The target is a DUF4145 domain-containing protein.

Target sequence: MIGLPTDALPYVRGIQLVISGYSGYTKDKRRETDLAVRHEIIRAAGRAQVHLENVHDQSYRDGNLDITRSCKQAMEEIDQFRNELDKAETGHDHPFFSTHKSISKSDLKKLIKHDHDVIEMVTKSVNIANSCEHAHSGGSDKVDVIKYARQCQQMITSCRGFFNARSSILKGMKRT

Starting minibinder sequence: SEKLFEKAFKLFMKLVDAFEDDEEKIEELIELVKNFPSGDPEEFFKKIAKKLPKVSKKAQKLAQEFFEVFQKIINQQ

Every structure and every change in binding described here is computed, not measured.

## Mutant 1

The starting design is our reference. In its second helix, Ile26 rests against target Tyr22, while Glu24 and Leu29 make no lasting contact; loop residue Pro37 grazes target Gln16. Suppose we introduce Glu24Asp, Ile26Leu, Leu29Ile and Pro37Ala. What happens to binding?

Prediction: Binding stays about the same, and the reference stands. Leu26 still meets Tyr22, and the other new residues stay off the target. These mostly conservative replacements seem to change little that matters.

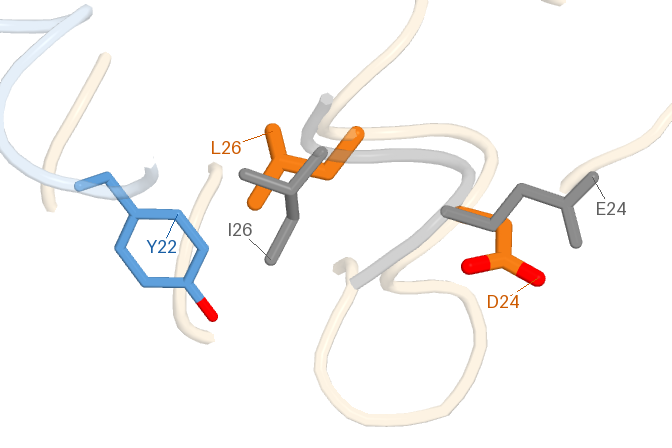
Ile26Leu and Glu24Asp with target Tyr22, showing old side chains in gray, new ones in orange and target residues in blue. Each close-up shows one of several predicted models, with close polar atoms joined by dashes; the description keeps to bonds found in a majority of the models.

## Mutant 2

In the binder's first helix, Glu2 touches target Tyr11 and Lys124, and Phe5 nestles among target Tyr11, Gly14, Ile15, His116 and Glu120. Would Glu2His with Phe5Ile strengthen, weaken or preserve binding?

Prediction: Weaken it, by this estimate. His2 hydrogen-bonds to target Glu120, but Ile5 only brushes Ile15 and His116. The smaller, branched side chain probably cannot fill the ring's place.

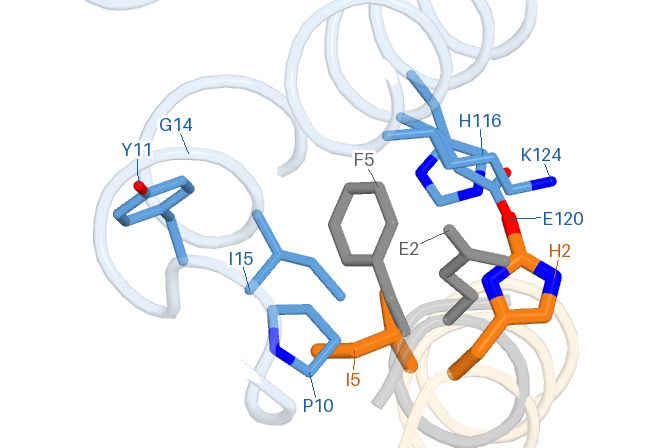
Phe5Ile and Glu2His near target Tyr11, Ile15, His116, Glu120 and Lys124.

## Mutant 3

Binder Ala8 lies against target Ile15, and the terminal Gln77 against target Ala8 and Leu9. Do Ala8Val and Gln77His make the binder less effective?

Prediction: Yes, far less effective. No reliable bound arrangement emerges, so there are no new contacts to read. Valine might crowd a spot that suits alanine, but either replacement could be responsible.

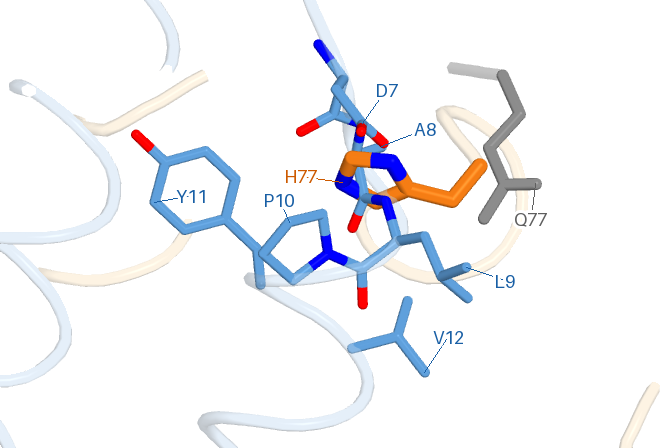
Gln77His, laid onto the reference's pose, near target Ala8 and Leu9.

## Mutant 4

Binder Glu27 forms a salt bridge with target Lys27, and Ile73, in the fourth helix, touches target Tyr11. What happens to binding with Glu27Phe and Ile73Leu?

Prediction: Binding increases, and this mutant becomes the reference. Phe27 spreads over target Tyr22, Ser23 and Lys27, while Leu73 reaches Val12 as well as Tyr11. Broader nonpolar contact plausibly outweighs an exposed salt bridge, though the two replacements share the credit.

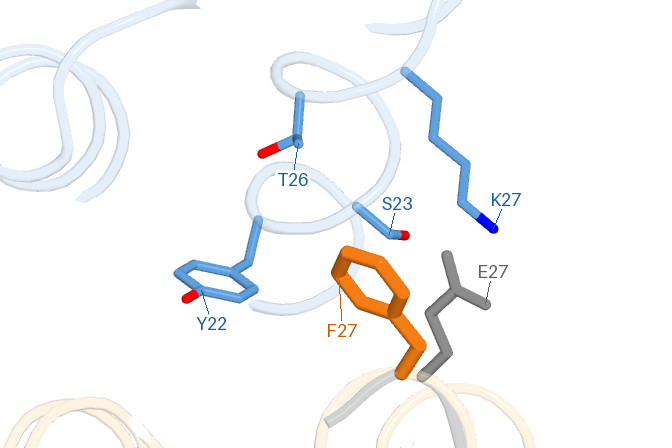
Glu27Phe beside target Tyr22, Ser23, Thr26 and Lys27.

## Mutant 5

Binder Glu6 sits close to another negative charge, target Glu120. Lys7 and Gly39 have no stable contact, and Pro37 skims target Gln16. What is your estimate for Glu6Arg, Lys7Glu, Pro37Asn and Gly39Met: stronger, weaker or unchanged binding?

Prediction: Stronger, and all four are carried forward. Arg6 forms a salt bridge with Glu120, although it also nears the positive target Lys124. Asn37 only skims Gln16, and Glu7 and Met39 stay clear. Turning repulsion into attraction is the likeliest explanation, but it is not tested alone.

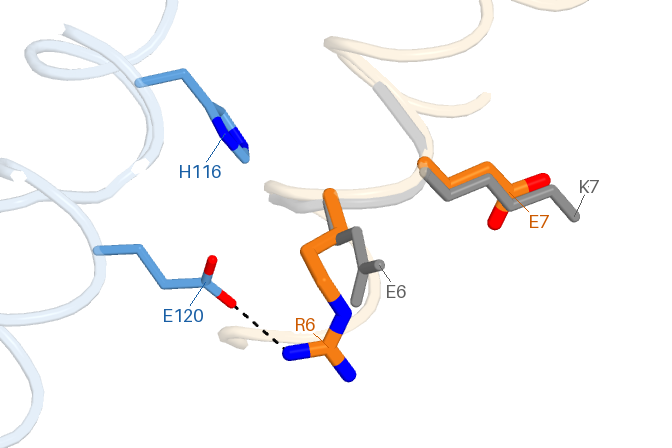
Glu6Arg and Lys7Glu with target His116 and Glu120.

## Mutant 6

Binder Phe12 presses on target Ile19 and Tyr22, and Leu73 on target Tyr11 and Val12. Is the binder less effective with Phe12Tyr and Leu73Ile?

Prediction: Yes, much less effective. Tyr12 hydrogen-bonds to the backbone of Ile19 but loses Tyr22, and Ile73 loses Val12. A hydroxyl may fit poorly in this greasy patch even when it finds a partner.

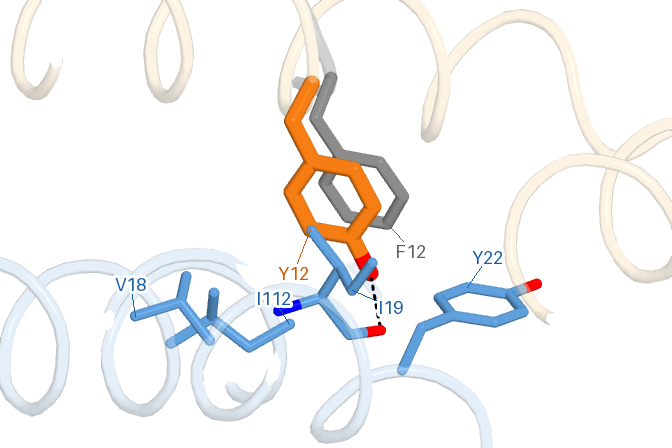
Phe12Tyr among target Val18, Ile19, Tyr22 and Ile112.

## Mutant 7

Binder Arg6 pairs with target Glu120, Val16 touches target Tyr22, Lys34 touches target Ser20, and Asn37 brushes target Gln16. If we make Arg6Phe, Val16Ile, Lys34Arg and Asn37Gln, what happens to binding?

Prediction: Binding decreases sharply. Phe6 lies against target His116, with no charge to offer Glu120, and Gln37 drifts off the target. Ile16 adds contact with target Lys105 and Arg34 hydrogen-bonds to Ser20, apparently too little to offset the lost salt bridge.

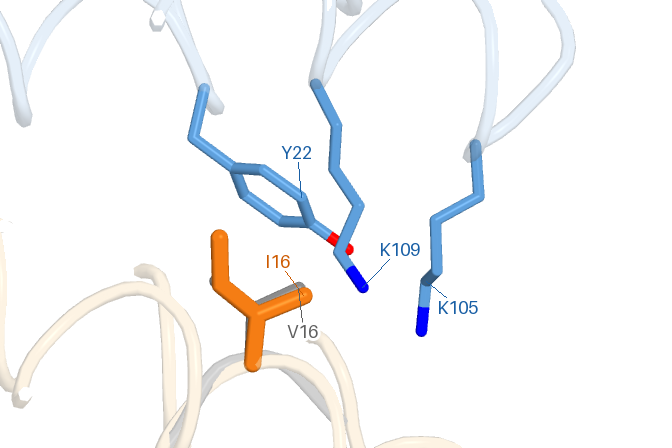
Val16Ile near target Tyr22, Lys105 and Lys109.

## Mutant 8

Binder Phe27 covers target Tyr22, Ser23, Thr26 and Lys27. Val16 meets Tyr22, Asn37 grazes target Gln16, and Ala18 has no lasting contact. Do Val16Ile, Ala18Val, Phe27Glu and Asn37Ala strengthen, weaken or preserve binding?

Prediction: They weaken it. Glu27 regains its salt bridge with Lys27 but gives up the ring's packing. Ile16 keeps Tyr22, while Val18 and Ala37 are out of contact. This agrees with mutant 4 in suggesting that position 27 prefers the ring.

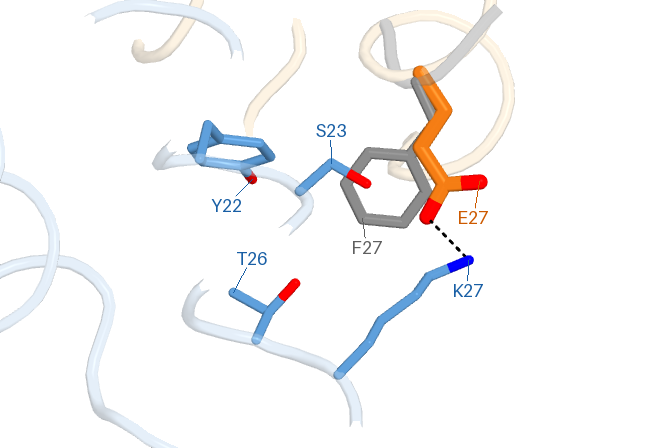
Phe27Glu beside target Tyr22, Ser23, Thr26 and Lys27.

## Mutant 9

Binder Lys3 makes no sustained contact, and Ile26 leans on target Tyr22. Do Lys3His and Ile26Leu leave the binder less effective?

Prediction: No, more effective, and this is the new reference. His3 stays off the target and Leu26 keeps Tyr22. Elsewhere, binder Val16 gains target Lys105 and binder Phe66 gains target Ile15, while the binder's Leu73 and Ile74 loosen. The contacts do not clearly explain the gain, and Ile26Leu was also part of the neutral mutant 1.

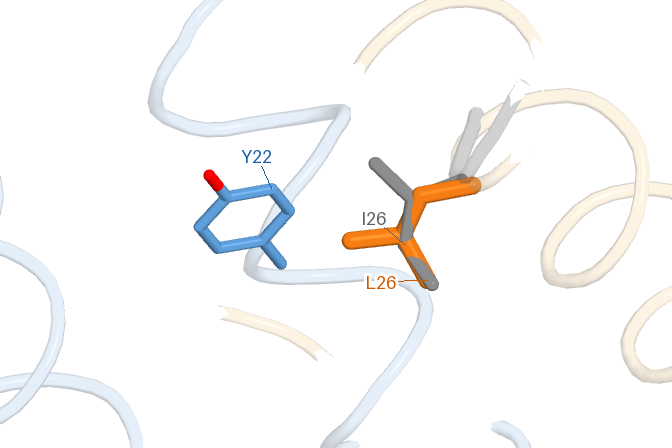
Ile26Leu against target Tyr22.

## Mutant 10

Binder Ala8 touches target Ile15, and Val16 touches target Tyr22, Lys105 and Lys109. Glu20 just reaches Lys105, and Leu73 lightly meets target Tyr11, Val12 and Ile15. How does binding respond to Ala8Ile, Val16Trp, Glu20Lys and Leu73Tyr?

Prediction: Binding drops steeply, and the binder docks differently. Trp16 now lies on target Leu9, Pro10 and Arg13, and Tyr73 on target Val18 and Thr123. Ile8 grazes target Leu17, and Lys20 is out of contact. The added bulk probably cannot fit the original interface.

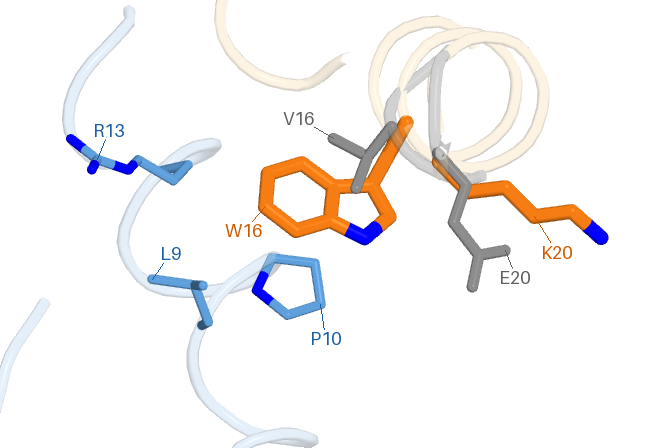
Val16Trp and Glu20Lys with target Leu9, Pro10 and Arg13, the old binder laid onto the new pose.

## Mutant 11

Binder Glu2 touches target Tyr11 and Glu120 and forms a salt bridge with target Lys124. Phe12 sits among target Ile19, Tyr22 and Ile112. Would you expect Glu2Ala and Phe12Leu to strengthen, weaken or preserve binding?

Prediction: Weaken it greatly, by this estimate. Ala2 has no charge and hardly reaches its neighbors, and Leu12 falls short of Ile112. Binder Glu23, Leu26 and Ile30 also lose Tyr22, which hints that the ring at position 12 supports the packing around it.

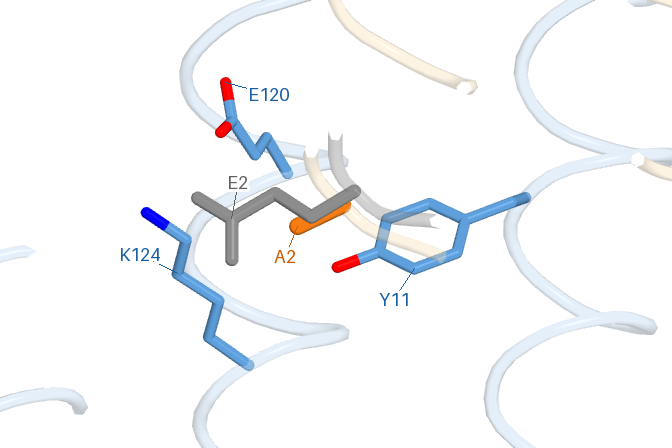
Glu2Ala near target Tyr11, Glu120 and Lys124.

## Mutant 12

Binder Phe5 fills the space among target Tyr11, Gly14, Ile15, His116, Ile119 and Glu120, while Phe12 spans target Ile19, Tyr22 and Ile112. Do Phe5Gln and Phe12Val render the binder less effective?

Prediction: Yes, by a wide margin. Gln5 keeps only Tyr11, and Val12 only Ile19. Removing both rings likely leaves hydrophobic target surface poorly covered.

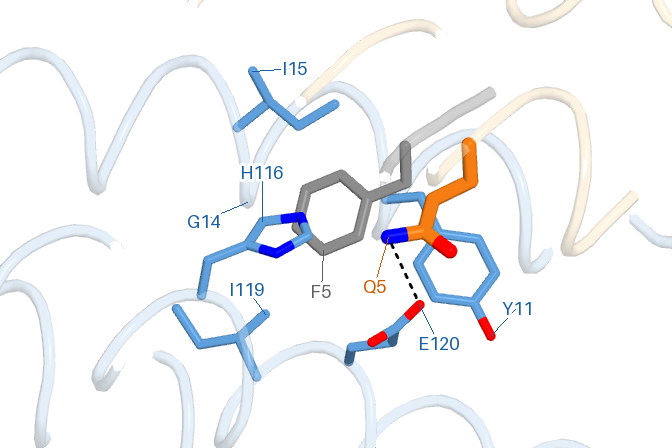
Phe5Gln among target Tyr11, Gly14, Ile15, His116, Ile119 and Glu120.

## Mutant 13

Binder Phe5 occupies that same site. Glu23 hydrogen-bonds to target Tyr22 and pairs with target Lys105, while Leu73 and Ile74 brush the target around Val12. What happens to binding with Phe5Ile, Glu23His, Leu73Val and Ile74Leu?

Prediction: Binding decreases greatly. Ile5 holds only target Tyr11 and Ile15, and His23 keeps the hydrogen bond but not the salt bridge. Leu74 settles against Val12, which Val73 merely grazes. As in mutant 2, isoleucine seems a poor substitute for the ring.

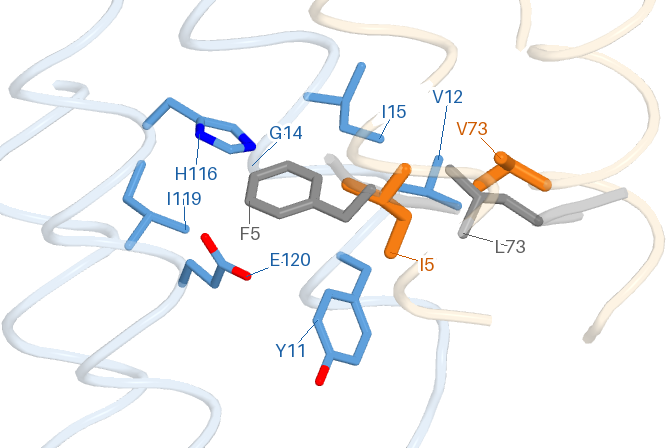
Phe5Ile and Leu73Val near target Tyr11, Val12, Ile15 and His116.

## Mutant 14

Binder Lys34 lightly touches target Gln16 and Ser20, and Phe66, in the fourth helix, rests on target Ile15. Will Lys34Ser and Phe66Trp strengthen, weaken or preserve binding?

Prediction: Roughly preserve it, so the reference stands. Ser34 hydrogen-bonds to Ser20, and Trp66 shifts to target Ile19. One nonpolar contact replaces another, and small gains and losses may cancel.

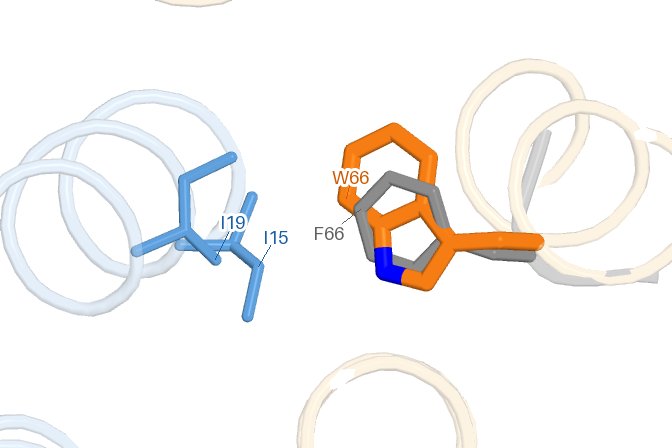
Phe66Trp with target Ile15 and Ile19.

## Mutant 15

Binder Glu2 has its salt bridge with target Lys124, and Phe12 its contacts with target Ile19, Tyr22 and Ile112. Is the binder less effective after Glu2Met and Phe12Tyr?

Prediction: Yes, far less effective, and no dependable docking is found. Methionine cannot form the salt bridge, and tyrosine repeats a replacement from mutant 6; either could contribute.

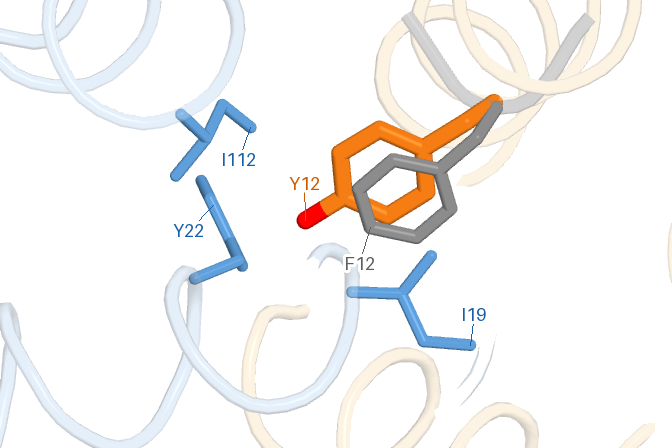
Phe12Tyr, laid onto the reference's pose, near target Ile19, Tyr22 and Ile112.

## Mutant 16

Binder Ser1 touches target Tyr11, and Phe9 sits among target Val18, Ile112, Lys113 and His116. Lys34 and Leu73 make only light contacts, near target Ser20 and Val12 respectively. What happens to binding with Ser1Thr, Phe9Trp, Lys34Leu and Leu73Ala?

Prediction: Binding falls sharply, and the model cannot place the binder with confidence. Tryptophan may be too large for Phe9's site, though the other replacements cannot be ruled out.

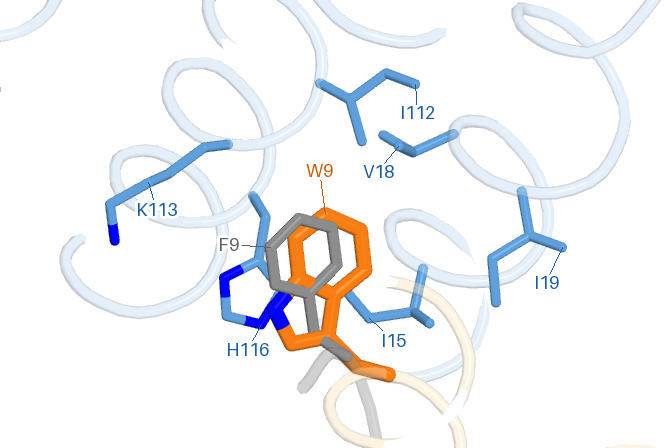
Phe9Trp near target Val18, Ile112, Lys113 and His116.

## What the target wants

The best design is mutant 9, predicted to bind far better than the start, with a confidently modelled interface. It carries Lys3His, Glu6Arg, Lys7Glu, Ile26Leu, Glu27Phe, Pro37Asn, Gly39Met and Ile73Leu.

Final sequence: SEHLFREAFKLFMKLVDAFEDDEEKLFELIELVKNFNSMDPEEFFKKIAKKLPKVSKKAQKLAQEFFEVFQKLINQQ

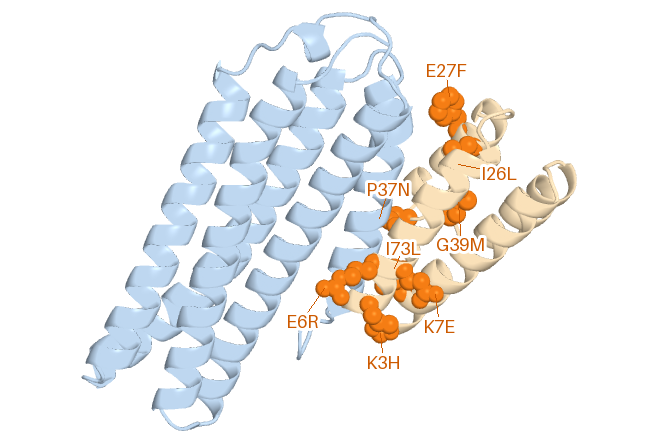
The final complex, with the target pale blue, the binder pale orange and side chains that differ from the start as orange spheres.

Since replacements always come in groups, the lessons for single positions are inferences. The predictions favor phenylalanines at binder positions 5, 9 and 12, covering the target surface around Ile15, Val18, Ile19, Ile112 and His116. They favor another at 27, joining binder Val16, Leu26 and Ile30 around target Tyr22. Binder Phe66 and Phe70 extend the nonpolar cover, and position 66 appears to tolerate tryptophan.

Around this core, they favor complementary charges: binder Glu2 for target Lys124, Arg6 for target Glu120, and Asp17 and Glu23 for target Lys109 and Lys105. They weigh against shrinking the rings at 5 and 12, adding a hydroxyl at 12, enlarging positions 8, 9 or 16, and giving up those salt bridges.